Mutating a minibinder against the J domain of human DnaJ homolog subfamily B member 3

Target J domain: MVDYYEVLDVPRQASSEAIKKAYRKLALKWHPDKNPENKEEAERRFKQVAEAYEVLSDAKKRDIYDRYG

Starting binder, 76 residues: SEYERMLMERKLFKVQMAFFNEAWDQAEAEVKAKAPGLSHGEQFRIIQALTFKFLAEPEVKRRIAEKMAAVKREFQ

Structure prediction before any mutation:
């Protein structure tokens, strides 16, 4: 399965700020408007990036993910 | 040159990131003001949606295009 840290291209020890910067960069990169020739793939990547950030940007959810996930 | 093309593309992306960050900060401020009681995940999803809504506004698209054109002229 795809690891959230790999999705955001950050190390497991990344700071909250590094995770935020990585999310913003990837969300812009994979936005459908920037990928007109490959919208289906871009939407899939964008959703993966958003899911990873939702978990890793919440301290409680990140702690749970690091233990079980 | 290939080096100059890479520099231009990085600068173009930085222009778009600057507008993205501004839109995100505005969306975050609105969500925190209007819906402070929502969970972190709920706020995130709304902030993300608002950010891209702001970036899709015709005026914002026009400003981004103007800045990107200015960058392209720098590398001619």
């Amino acid at each position: 399965m795809v690891d959230y840290y790999e999705v955001l291209d950050v190390p497991r020890q990344a700071s909250s700020e590094a995770i935020k910067k990585a999310y913003r960069k990837l969300a812009l990169k994979w936005h459908p408007d920037k990928n007109p020739e490959n919208k289906e793939e871009a939407e899939r990547r964008f959703k993966q990036v958003a899911e990873a950030y939702e978990v890793l940007s919440d301290a409680k959810k990140r702690d749970i993910y690091d233990r079980y996930g | 040159s290939e080096y100059e093309r890479m520099l231009m593309e990085r600068k173009l992306f930085k222009v778009q990131m600057a507008f993205f960050n501004e839109a995100w900060d505005q969306a975050e401020a609105e969500v925190k003001a209007k819906a402070p009681g929502l969970s972190h995940g709920e706020q995130f999803r709304i902030i993300q949606a608002l950010t891209f809504k702001f970036l899709a506004e015709p005026e914002v698209k026009r400003r981004i295009a103007e800045k990107m054109a200015a960058v392209k002229r720098e590398f001619q």

The site is mostly helical. Binder helix 1 lies against target L28 and its basic neighbours R24 and K25. Binder helix 2 covers target Y23, F46 and Y53 and reaches a polar, acidic stretch at target E54, S57 and D58. All structures and binding changes here are computed, not measured in a laboratory. Each step mutates the best design so far, called the parent sequence.

Step 1, W24F in helix 1, is predicted to strengthen binding. The tryptophan rests against target Y23 and R24; phenylalanine keeps both and adds target K20, which also gains a salt bridge with binder E28. The smaller ring may let the helix settle closer. W24F enters the parent sequence.

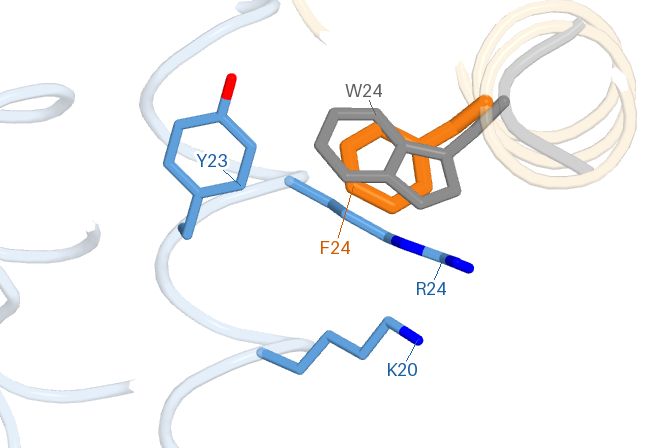
W24F, with the old side chain in gray, the new one in orange and target K20, Y23 and R24 in blue. These views use one predicted model apiece and draw its polar contacts as dashes; the discussion ignores those that don't recur across predictions.

Step 2 is Q48A in helix 2, and predicted affinity decreases sharply. The glutamine hydrogen-bonds to target Y23 and leans on target F46. Alanine has neither the amide nor the reach, which probably explains why the binder can no longer be placed reliably. Binder Q48 stays.

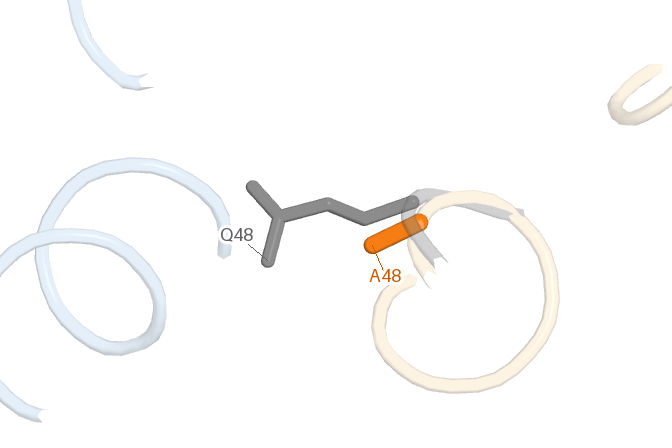
Q48A, with the old binder laid onto the new pose and no target residue near enough to draw.

Step 3, F13M/K32Y, ranks far worse. Both positions are in helix 1, where binder F13 lies against target K25 and L28 and binder K32 has no lasting contact. The mutant's placement is uncertain, and this pair alone cannot show which mutation is responsible. Neither is kept.

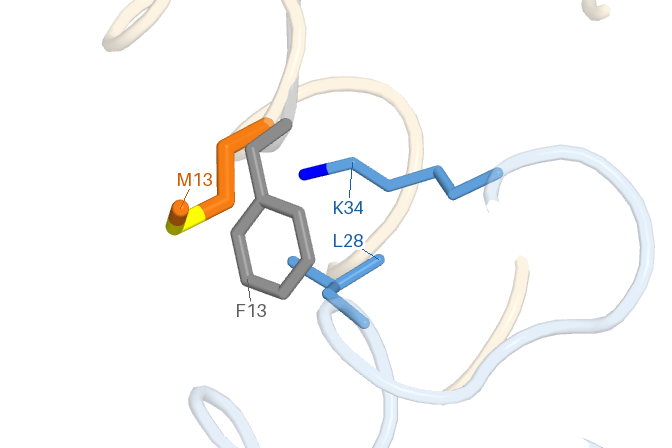
F13M near target L28 and K34, with the old binder overlaid on the new pose.

In step 4, F13M/I46L, predicted binding is much weaker. Binder I46, in helix 2, does not consistently touch the target, and no dependable complex emerges for the mutant. Suspicion falls on F13M, shared with the previous step. The parent sequence stands.

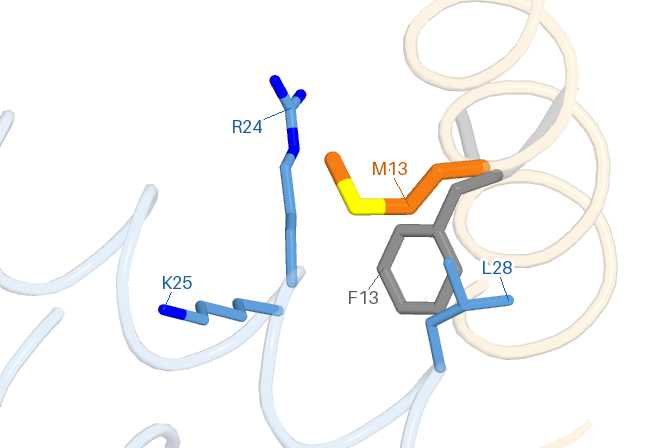
F13M beside target R24, K25 and L28, with the old binder superimposed on the new pose.

Step 5, F13M alone, is predicted to be highly damaging. In this parent sequence, then, that mutation is enough to leave the binding mode unresolved, and it is dropped. Flexible methionine may brace against target L28 and the aliphatic stem of target K25 less well than a rigid ring, at least in this background.

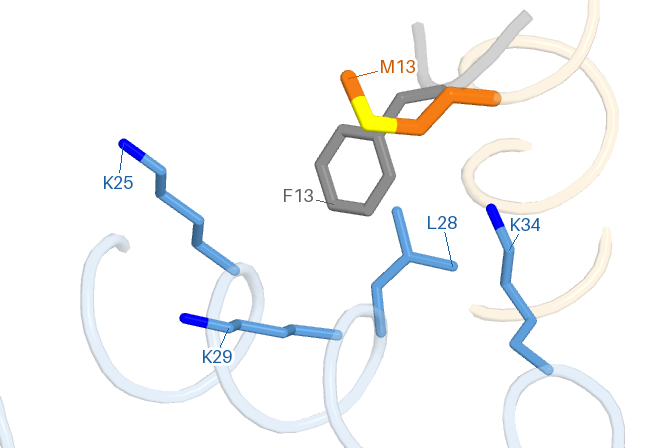
F13M with target K25, L28, K29 and K34.

Step 6, M17Y/F24M/H40Q/Q48I, is predicted to weaken binding greatly and is discarded. In helix 1, binder M17 meets target R24, K25 and L28, and binder F24 meets target K20, Y23 and R24. In helix 2, binder H40 and Q48 hydrogen-bond to target S57 and Y23, respectively. Packing shapes and polar groups change together, and without a trustworthy pose the loss cannot be apportioned.

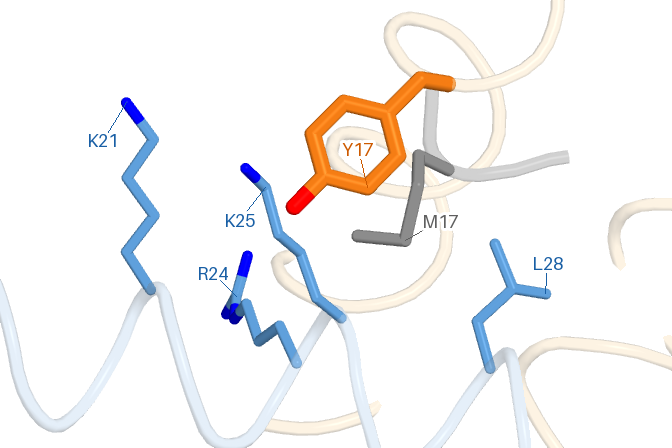
M17Y with target K21, R24, K25 and L28.

With Q16E/G41A/F44D/Q48A in step 7, predicted affinity decreases steeply. Binder Q16, in helix 1, hydrogen-bonds to target K34. In helix 2, binder G41 grazes the target and binder F44 nestles among target Y23, A50, Y53 and E54. The mutant has no settled placement and is set aside. Aspartate seems ill suited to a largely hydrophobic patch bordered by a glutamate, but Q48A alone already causes a large loss.

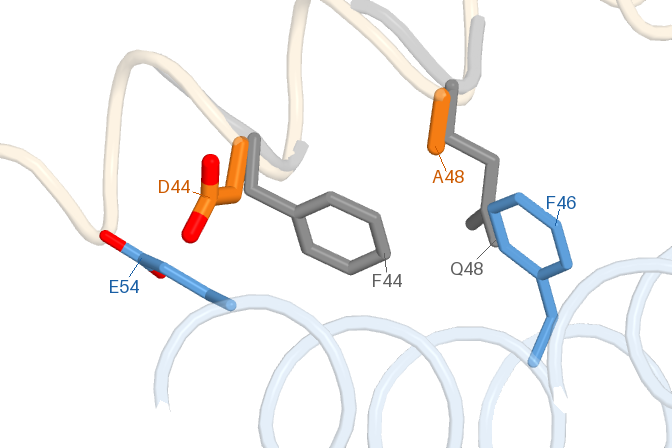
F44D and Q48A with target F46 and E54, the old binder laid onto the new pose.

Step 8, F13M/Q16E/I46L/Q48A, ranks far below the parent sequence. A glutamate at binder position 16 could in principle pair with target K34, but the model is too uncertain to show it. F13M and Q48A are each damaging alone in this background, so little is learned about Q16E. Nothing carries forward.

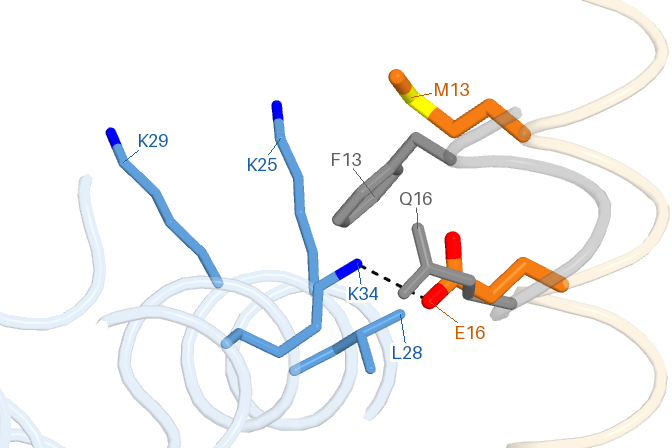
Q16E and F13M with target K25, L28, K29 and K34.

Step 9, D25E/H40A, gives much weaker predicted binding. Binder D25, in helix 1, forms a salt bridge with target R24, while binder H40 hydrogen-bonds to target S57 and rests against target D58. Glutamate keeps the charge at a longer reach, and alanine removes the imidazole. Either could account for the lack of a well-defined complex, and neither is retained.

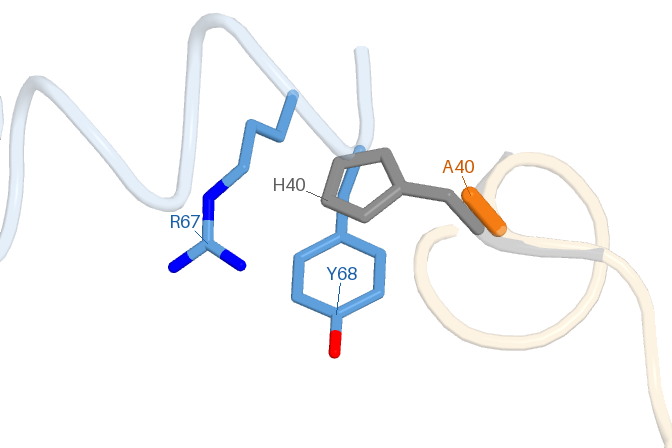
H40A with target R67 and Y68, the old binder overlaid on the new pose.

Step 10, G41A in helix 2, is predicted to weaken binding. Glycine only brushes target E54 and K61; alanine presses against that glutamate, and binder F13 picks up target K29. Added contact need not help: the methyl group may crowd a spot where the chains approach closely. Glycine stays.

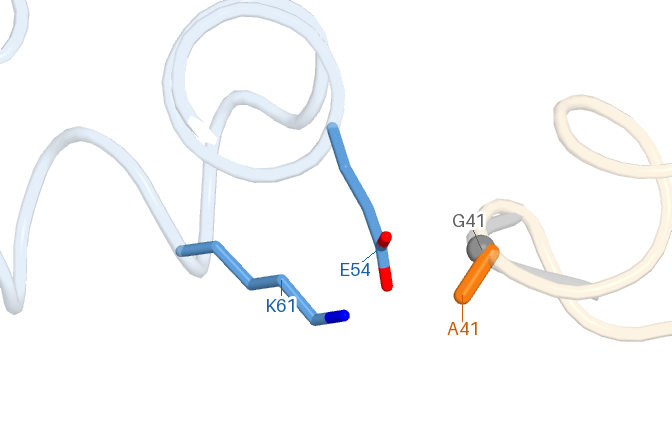
G41A with target E54 and K61.

Step 11, F13M/A18P/I46L/K67E, is predicted to be advantageous and becomes the parent sequence. Where binder F13 touches target K25 and L28, methionine touches target L28 and K29. Binder positions 18, 46 and 67, in helices 1, 2 and 3 respectively, have no steady contact before or after. Since F13M/I46L fares badly in step 4, the difference lies with A18P, K67E or both. Proline can bend a helix and a charge reversal can alter electrostatics, but the contacts do not explain the rescue.

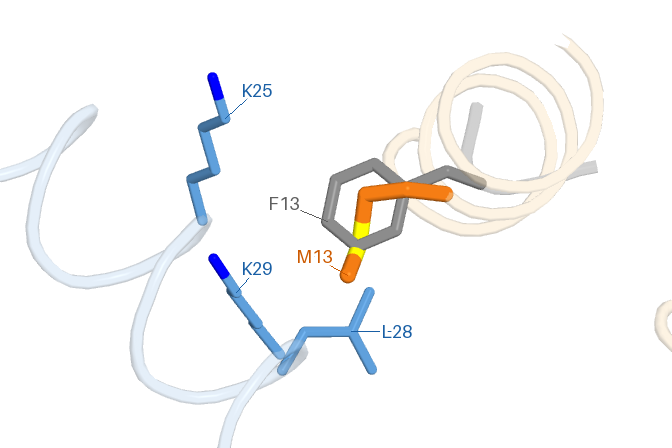
F13M with target K25, L28 and K29.

Step 12 is N21D/H40D, and predicted binding is far weaker. At binder position 21, in helix 1, a hydrogen bond to target R24 becomes a salt bridge. Binder D40, however, loses the hydrogen bond to target S57 and puts a negative charge near target D58. Binder M17 also loses target L28, and binder F24 loses target K20 and R24. Repulsion plausibly outweighs the new ion pair, though neither mutation is tested alone. Both are dropped.

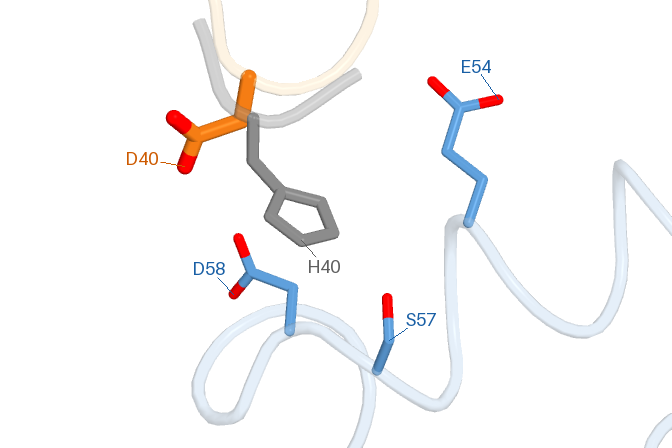
H40D with target E54, S57 and D58.

Step 13, F44D/F52N, is predicted to be severely damaging. These helix 2 rings cover the target's aromatic surface, binder F44 around target Y23 and Y53, and binder F52 against target H31 and F46. Small polar replacements presumably leave that surface uncovered, and no reliable arrangement is found. Both phenylalanines remain.

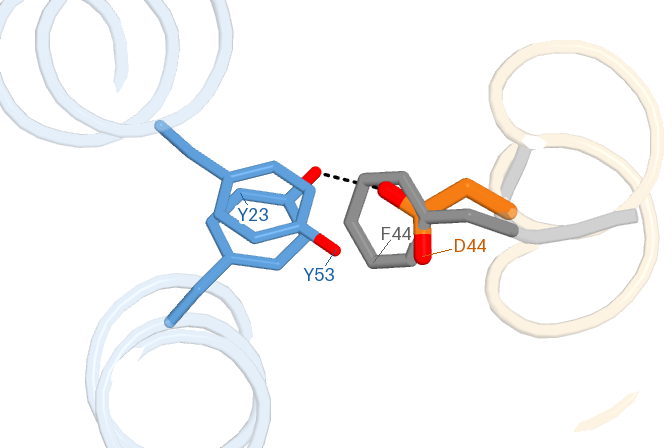
F44D with target Y23 and Y53, the old binder superimposed on the new pose.

Step 14, F20I in helix 1, is predicted to be tolerated, ranking about level with the parent sequence. Phenylalanine touches target R24 and L28; isoleucine keeps only the leucine, and the binder shifts. Binder M13 loses target L28 and K29, and binder M17 trades target R24 for target K21. Meanwhile binder F24 gains target L28, and binder E28 forms a salt bridge with target R24. Gains and losses appear to cancel, and the mutation is not adopted.

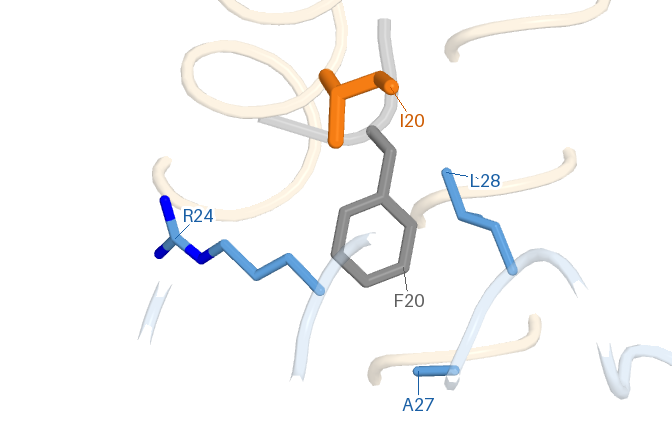
F20I with target R24, A27 and L28.

With I64T/A69Q in step 15, predicted affinity increases slightly. Both positions are in binder helix 3 and become more polar, but neither holds a contact with the target before or after, so the interface offers no explanation. The pair is kept.

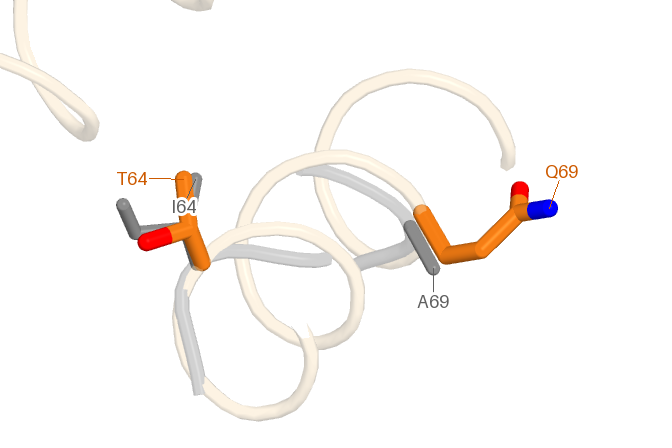
I64T and A69Q, with no target residue close enough to draw.

The best design carries F13M/A18P/W24F/I46L/I64T/K67E/A69Q. It ranks far better than the start, and its interface is predicted with confidence.

Final binder: SEYERMLMERKLMKVQMPFFNEAFDQAEAEVKAKAPGLSHGEQFRLIQALTFKFLAEPEVKRRTAEEMQAVKREFQ

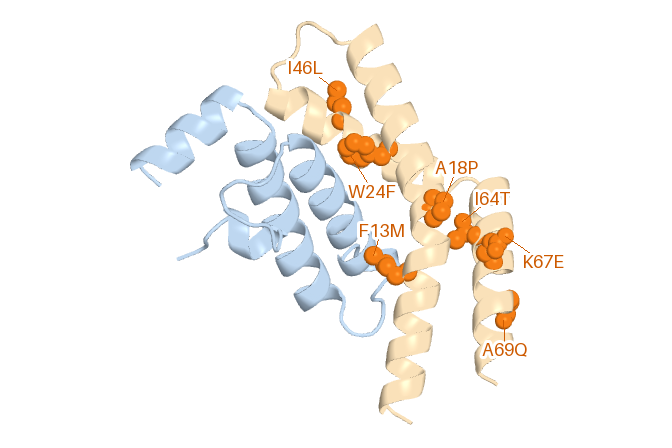
The whole final complex, with the target in pale blue, the binder in pale orange and side chains that differ from the start as orange spheres.

On binder helix 1, the predictions favor hydrophobic side chains flanked by polar partners for the target's basic residues. Binder M13, M17, F20 and F24 cover the surface around target Y23, R24 and L28. Binder Q16 and N21 hydrogen-bond to target K34 and R24, and binder D25 and E28 form salt bridges with target R24 and K20, respectively. Phenylalanine is preferred to tryptophan at binder position 24, position 20 tolerates isoleucine, and methionine at position 13 fares well only in the designs that also carry A18P/I46L/K67E.

On helix 2, the predictions favor keeping aromatic rings at binder positions 44 and 52, glycine at 41, and polar partners matched to the target: binder Q48 for target Y23, binder H40 for target S57 and binder R45 for target E54. They argue against shortening binder Q48 to alanine or enlarging binder G41. Less directly, because the evidence comes from combined mutations, they also disfavor acidic side chains at binder positions 40 and 44, next to target D58 and E54.